# Substitutions in a minibinder against heat shock protein 15

The target was bacterial heat shock protein 15.

Target sequence: MTLPESGLRIDKWLWAARFYKTRQLAIKALNSRQISINKANLKPASIVRLGDIVRIKRGDHEMSVQVLGISDKRGPAKLAQQLYNETQDSVEKREKLRLQIEMQPRIETDHKKPDRRKIRDSRSFKRNG

Starting binder sequence: SEILDKFNELNDILDEAVSKVEKAKKNPSKRKELREEIIRLGERFMEIAKELISMLTPEERKLYLEDLIEIRIDIMELAEALQ

Predicted complex (target, then binder):
Amino acid sequence: MTLPESGLRIDKWLWAARFYKTRQLAIKALNSRQISINKANLKPASIVRLGDIVRIKRGDHEMSVQVLGISDKRGPAKLAQQLYNETQDSVEKREKLRLQIEMQPRIETDHKKPDRRKIRDSRSFKRNG
Amino acid sequence: SEILDKFNELNDILDEAVSKVEKAKKNPSKRKELREEIIRLGERFMEIAKELISMLTPEERKLYLEDLIEIRIDIMELAEALQ
């Protein structure tokens, strides 16, 4: 097993780090421009190296992680978590967004309509918040 | 390690099952055939999973078991998607 100068194809790394369940899903995300380093979109065969900051778009949110390890093997979650660390800036942005959502006590009603005093649908309660 | 290699074989089976679902979307006339292939992938998964489990210590089993169950369920759901 020889990794060229501590680099690995980004599609394998994303899979090994458990950001995607299959390599095909990682490849789809790369082809849909969901993954970048330094604002450059990556192709599945693009190489990542130790220390790179990878931005991963997850739905409406973006997560930035620093590459701490290179492995072409996918292990259980505990081992995979050793391959990266989320940047502090990324953590702070997610926490700020989470607090904003929690301070909007909407438990729903925006789709059916704002008059919350009426009704609270339990299905909507777990939803699109 | 041999344990990680076997575990990666199981992950590759899931990837292959996903590929067959994508082929079925592009070729509806082969939907039934591809579903049967995914079912056979599930059988092969179980054979390899038994081998892997036999190689694990009790503590290693705690690390892998939940993932193994999840992958098996995912393969079954992919087959059901082509039903």

All structures and outcomes described here were computed rather than measured.

## Phe45Tyr

Phe45, in binder helix 2, had no steady contact with the target. The prediction was that Phe45Tyr left binding about the same as in the starting design.

Tyrosine made no steady contact either, but the binder shifted. Its Asn11 and Glu70 gained polar interactions, while its Asp15 lost some contacts with target Thr22 and Gln24. These changes may have offset each other. The starting design was kept.

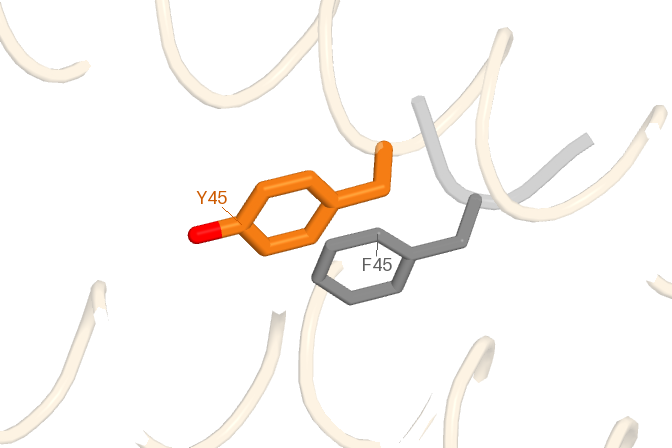
Phe45Tyr, with the old side chain gray and the new one orange; target residues, blue in close-ups, are too distant to appear here. These views use one predicted model apiece and draw its polar contacts as dashes; some don't hold up in repeat predictions, and the text doesn't count them.

## Asn11Asp

Asn11, in binder helix 1, lay against target Trp15 and Arg74 and hydrogen-bonded to the arginine. When Asn11Asp was modeled, the complex was less stable than with the starting design.

The mutant could not be placed reliably on the target, and Asn11 stayed. A carboxylate might seem to suit a nearby arginine, but shielding it from water beside tryptophan may have been costly.

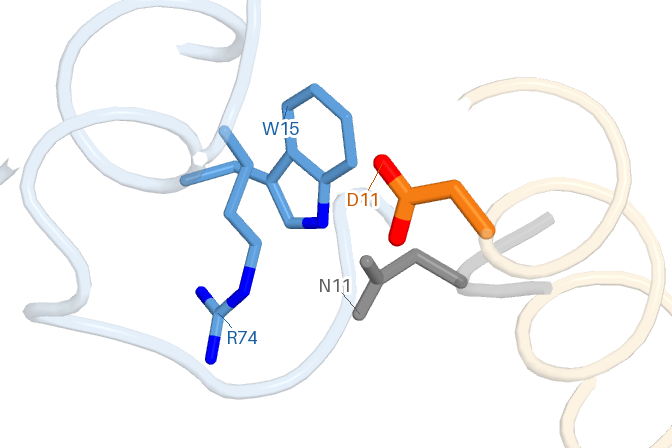
Asn11Asp with target Trp15 and Arg74.

## Phe7Tyr + Ile73Ala

Phe7, in binder helix 1, rested on target Arg74 and Gly75, while Ile73, in binder helix 3, had no steady target contact. With Phe7Tyr + Ile73Ala, predicted binding went up from the starting design.

Tyr7 preserved the ring's packing, extended it to target Pro76 and hydrogen-bonded to target Arg18. Binder Ala73 made no steady contact, and binder Glu70 lost its salt bridge to target Lys21. The added hydroxyl plausibly helped, although neither substitution was tested alone. Both were carried forward in the best design so far.

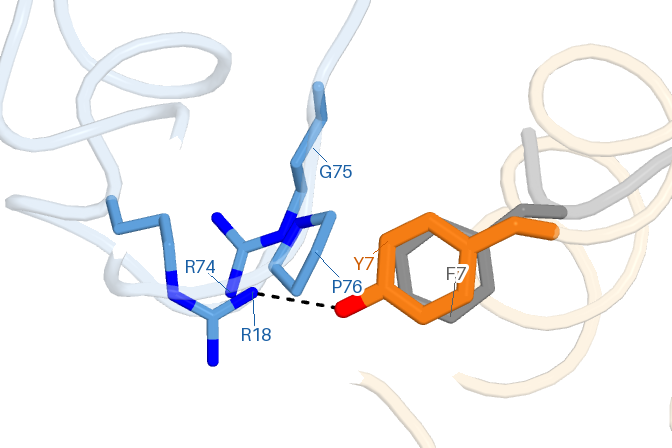
Phe7Tyr with target Arg18, Arg74, Gly75 and Pro76.

## Leu14Phe

Leu14, in binder helix 1, sat against target Thr22. Under Leu14Phe, predicted affinity fell below that of the best design so far.

Phenylalanine still touched Thr22, but the binder shifted, bringing its Val18 against that threonine too. Binder Asn11 lost its packing with target Arg74, and binder Asp15 its hydrogen bond to the target Gln24 backbone. The larger ring probably fitted only at its neighbors' expense, and it was not kept.

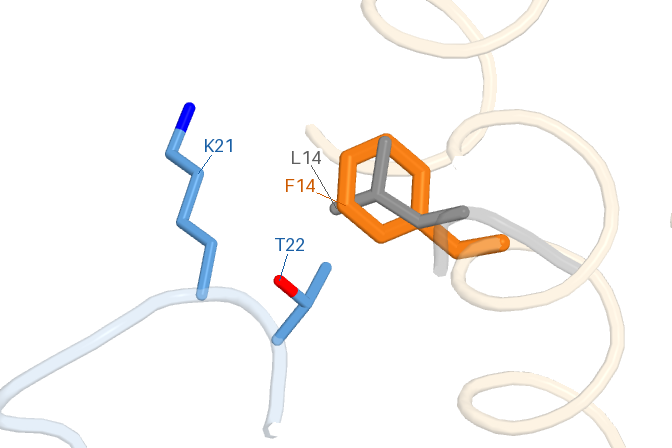
Leu14Phe with target Lys21 and Thr22.

## Asn8Asp

Asn8, in binder helix 1, touched target Arg74 and hydrogen-bonded to its backbone. In summary, Asn8Asp was a large predicted setback relative to the best design so far.

No dependable model of the complex emerged, and Asn8 remained. Aspartate has nearly the same shape as asparagine but lacks its side-chain hydrogen-bond donor, which the target backbone may have required.

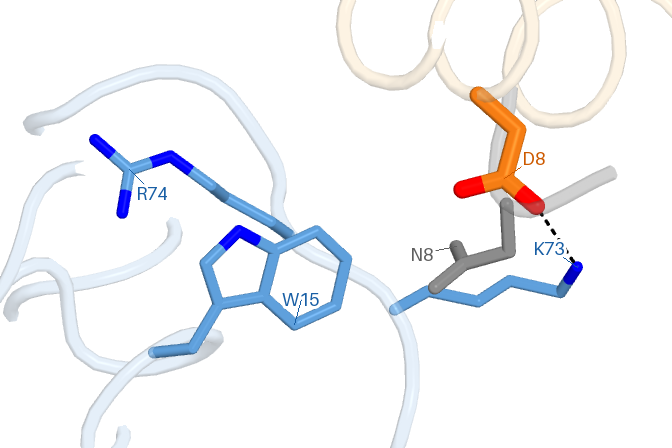
Asn8Asp with target Trp15, Lys73 and Arg74.

## Asp15Arg

Asp15, in binder helix 1, lay against target Thr22 and Gln24, with side-chain and backbone hydrogen bonds to the glutamine. The model indicated that Asp15Arg greatly weakened the interface of the best design so far.

The bound arrangement became uncertain, and the substitution was dropped. A long, positive side chain probably suited neither the local hydrogen bonding nor a target surface rich in lysine and arginine.

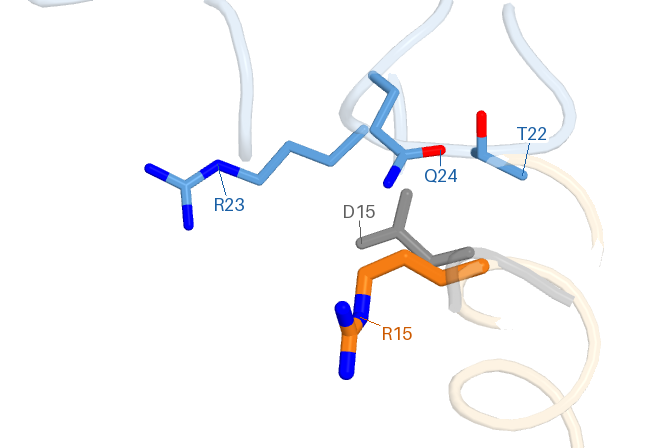
Asp15Arg with target Thr22, Arg23 and Gln24.

## Leu14His

This mutant replaced binder Leu14, which touched target Thr22, with histidine. The prediction was that Leu14His made binding far weaker than in the best design so far.

Its contacts could not be assigned with confidence, and leucine stayed. Together with the phenylalanine result, this suggested that flat rings fitted poorly here, especially a polar one.

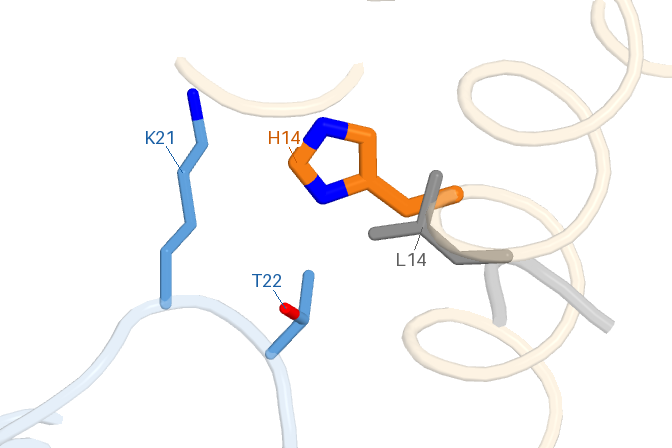
Leu14His with target Lys21 and Thr22.

## Asp15Ser + Glu22Asp

In binder helix 1, Asp15 contacted target Thr22 and Gln24, and Glu22 formed a salt bridge with target Lys28. When Asp15Ser + Glu22Asp was modeled, the complex was about as stable as with the best design so far.

Ser15 retained only the hydrogen bond from its own backbone to Gln24, and Asp22 scarcely reached Lys28. Binder Glu70 regained its salt bridge to target Lys21, which perhaps compensated. Neither substitution was carried forward.

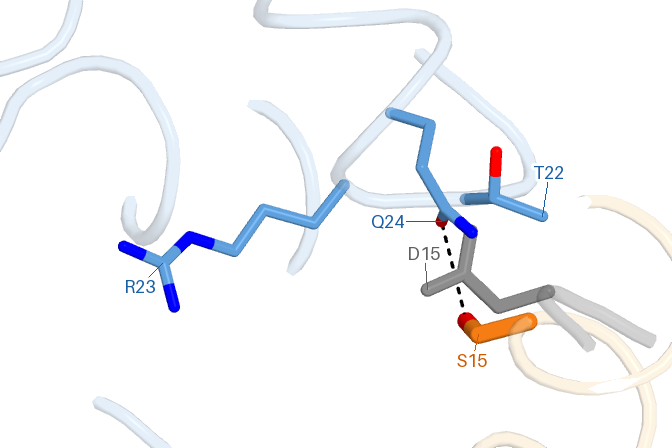
Asp15Ser with target Thr22, Arg23 and Gln24.

## Asp67Ser

Asp67, in binder helix 3, formed a salt bridge with target Arg18. With Asp67Ser, predicted binding stayed close to that of the best design so far.

Serine only grazed target Arg18 and Pro76. The salt bridge may have contributed little overall, since charged groups give up favorable interactions with water when they pair. Asp67 was retained.

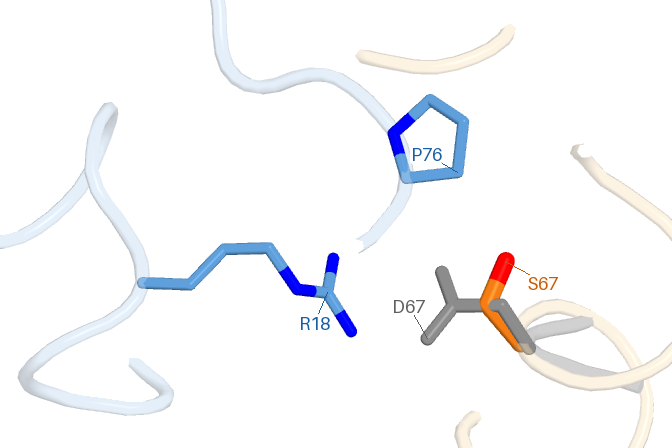
Asp67Ser with target Arg18 and Pro76.

## Leu4Phe

Leu4, near the start of binder helix 1, leaned on target Lys73. Under Leu4Phe, expected affinity dropped far below that of the best design so far.

The mutant had no reliable placement and was set aside. A broad, rigid ring may have crowded the target loop where leucine fitted.

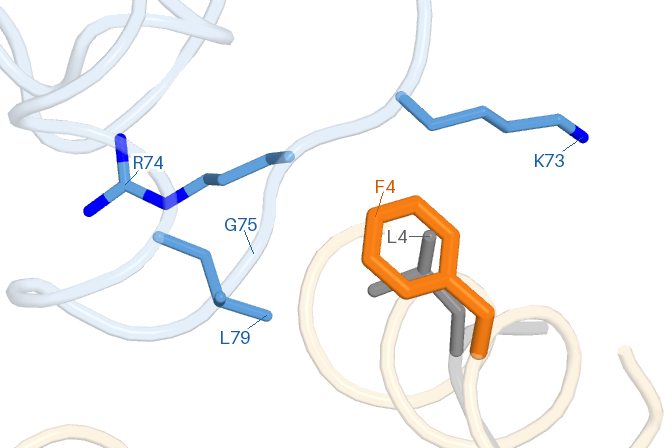
Leu4Phe with target Lys73, Arg74, Gly75 and Leu79.

## Asn8Gln

This substitution lengthened binder Asn8, whose contacts included a hydrogen bond to the target Arg74 backbone. The computed verdict on Asn8Gln was a major setback against the best design so far.

The complex was too uncertain to interpret, and Asn8 was kept. Because glutamine preserves the amide, a hydrogen-bond donor alone was apparently insufficient. Its distance from the helix probably mattered too.

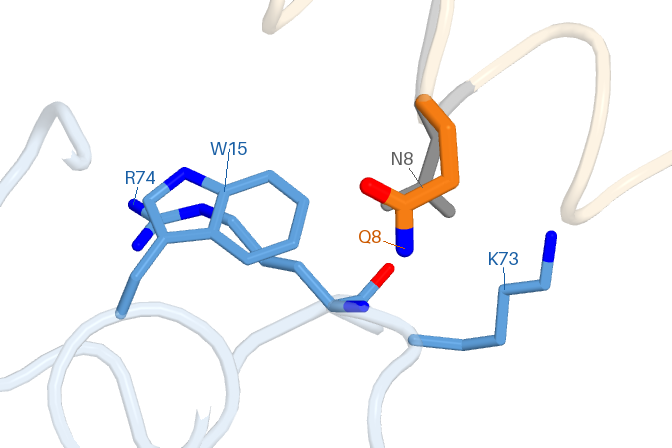
Asn8Gln with target Trp15, Lys73 and Arg74.

## Tyr64Gln

Tyr64, in binder helix 3, rested against target Pro76. According to the model, Tyr64Gln left the interface much weaker than in the best design so far.

No convincing bound structure was found, and tyrosine stayed. Aromatic rings often pack well against proline, and a flexible, polar glutamine likely could not replace that surface.

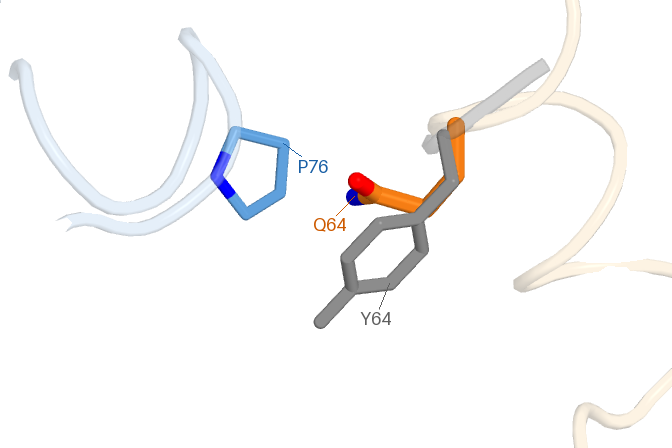
Tyr64Gln with target Pro76.

## Leu4Met

Here methionine replaced binder Leu4, the neighbor of target Lys73. The prediction was that Leu4Met weakened binding relative to the best design so far.

Methionine still touched Lys73 and also reached target Gly75, so the contacts did not explain the decline. Leucine's compact, branched shape may have fitted better than either alternative tried, and it was retained.

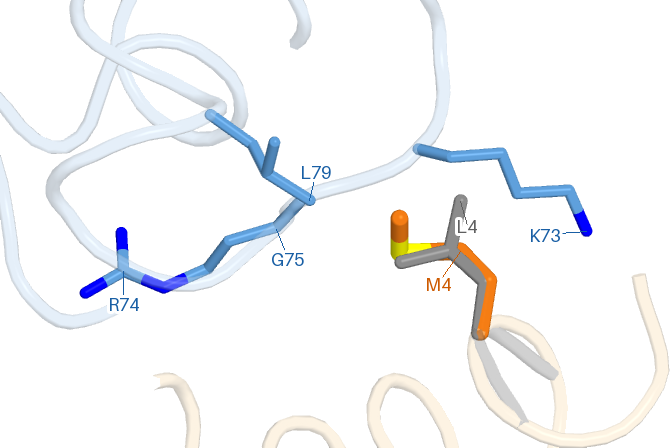
Leu4Met with target Lys73, Arg74, Gly75 and Leu79.

## Asn8Gly

This mutant removed the side chain of binder Asn8, which engaged target Arg74. When Asn8Gly was modeled in the best design so far, the complex was strongly destabilized.

The binder's position was again uncertain, and Asn8 stayed. Glycine offers no side-chain hydrogen bond and may also have loosened the helix. All three replacements pointed to a need for a short, neutral amide.

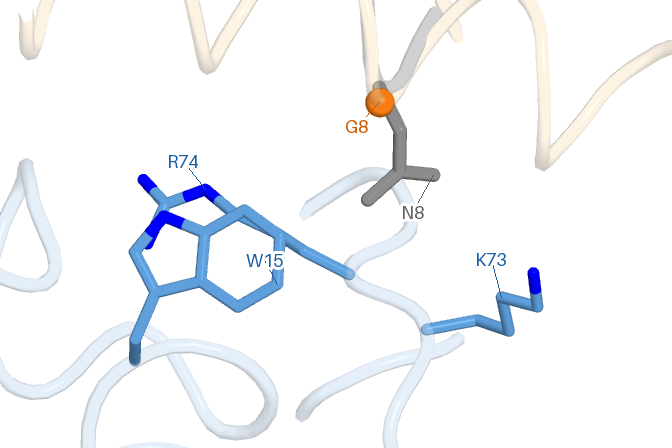
Asn8Gly with target Trp15, Lys73 and Arg74.

## Leu63Phe + Glu70Ala

In helix 3 of the best design so far, Leu63 touched target Lys78, while Glu70 had no steady target contact. With Leu63Phe + Glu70Ala, predicted binding went down.

Phe63 reached target Pro76 as well as Lys78, and Ala70 made no steady contact. Binder Asp15 lost its hydrogen bond to the target Gln24 backbone, which may have outweighed the added packing. The effects of the two substitutions could not be separated, and neither was kept.

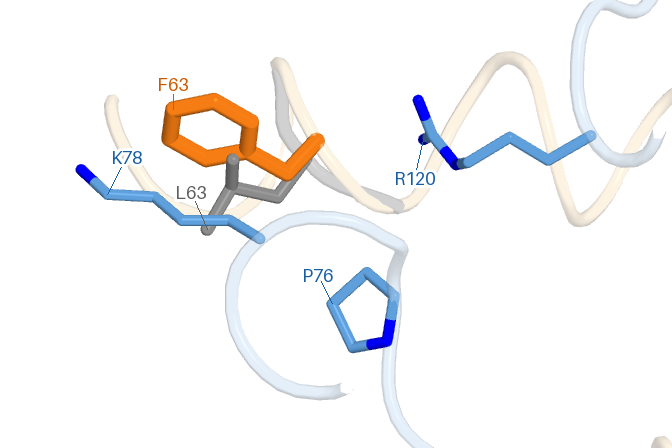
Leu63Phe with target Pro76, Lys78 and Arg120.

## Asp15Glu

This substitution added a methylene to binder Asp15, which touched target Thr22 and hydrogen-bonded to target Gln24. Under Asp15Glu, predicted affinity rose above that of the best design so far.

Glutamate preserved those interactions, lay against target Arg23 and hydrogen-bonded to its backbone. The extra reach probably positioned the carboxylate better for backbone NH groups, a role that neither serine nor arginine could fill in the same way. Glu15 was carried forward.

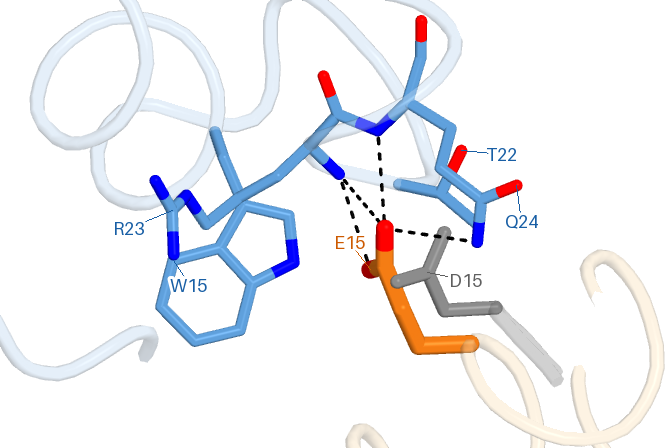
Asp15Glu with target Trp15, Thr22, Arg23 and Gln24.

## Asn11Trp

In the best design so far, binder Asn11 hydrogen-bonded to target Arg74. In summary, Asn11Trp was a predicted improvement.

Tryptophan gave up that bond but spread across target Trp15, Lys21 and Arg74, while binder Glu70 came into contact with Lys21. Lysine and arginine have nonpolar stems, so this patch probably rewarded broad packing more than added charge, consistent with the aspartate result. Trp11 was carried forward.

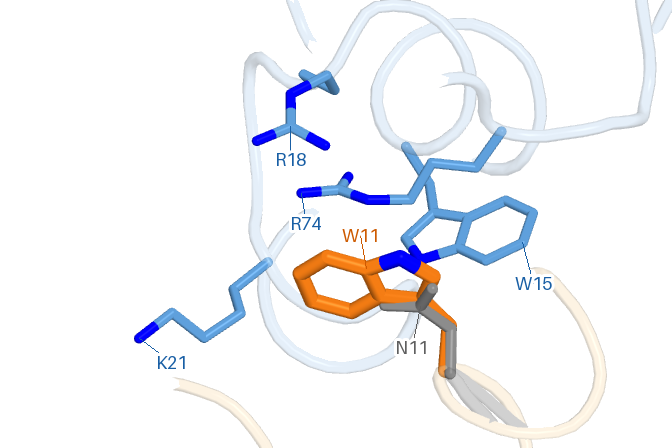
Asn11Trp with target Trp15, Arg18, Lys21 and Arg74.

## Val18Arg

Val18, in binder helix 1, sat against target Gln24. The model indicated that Val18Arg greatly weakened the interface of the best design so far.

The new arginine only brushed target Thr22, and the binder shifted. Binder Trp11 lost contact with target Lys21, binder Leu14 with target Thr22, and binder Glu15 lost its hydrogen bond to the target Arg23 backbone. Added bulk and positive charge likely displaced the helix. Val18 was kept.

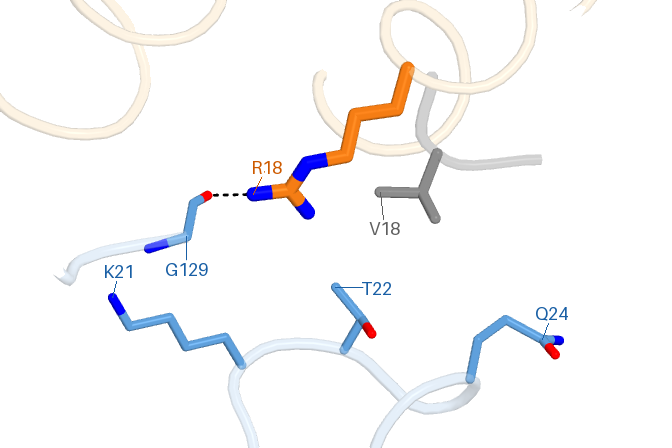
Val18Arg with target Lys21, Thr22, Gln24 and Gly129.

## The final design

The best design overall carried Phe7Tyr + Asn11Trp + Asp15Glu + Ile73Ala. It was predicted to bind far better than the starting design, and its interface was modeled with confidence.

Final binder sequence: SEILDKYNELWDILEEAVSKVEKAKKNPSKRKELREEIIRLGERFMEIAKELISMLTPEERKLYLEDLIEIRADIMELAEALQ

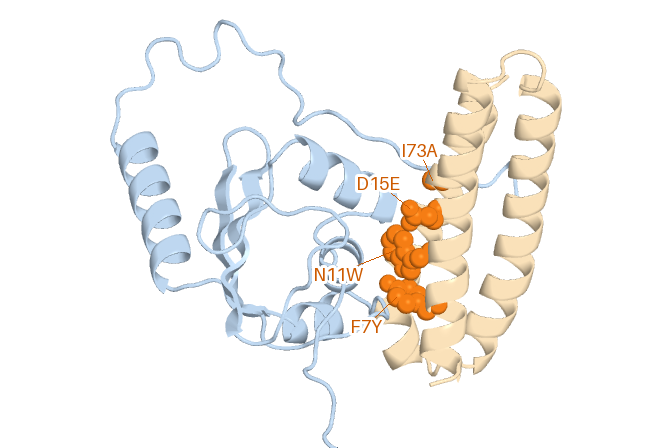
The whole final complex, with the target pale blue, the binder pale orange and side chains that differ from the start as orange spheres.

## What this target wants from a binder

The predictions favored an interface carried mainly by binder helix 1. Leu4 and Asn8 suited the target loop around Lys73 and Arg74, with asparagine's short amide apparently essential. Tyrosine at binder position 7 combined packing against that loop with a hydrogen bond to target Arg18, though it was tested only alongside Ile73Ala. Binder position 11 favored a large aromatic side chain against target Trp15, Lys21 and Arg74. Against target Thr22 to Gln24, the preferred binder residues were aliphatic Leu14 and Val18 and the long, acidic Glu15.

In binder helix 3, the predictions favored aromatic Tyr64 against target Pro76, with Leu63 beside it. Binder Asp67 paired with target Arg18, although serine served about as well, and binder Glu70 and Asp74 paired with target Lys21.

The predictions argued against arginine at binder positions 15 and 18, aspartate at 11, phenylalanine or methionine at 4, phenylalanine or histidine at 14, glutamine at 64, the pair Leu63Phe + Glu70Ala, and every tested replacement of Asn8. Even against this positively charged surface, shape and hydrogen-bond geometry appeared to matter more than simply adding negative charge.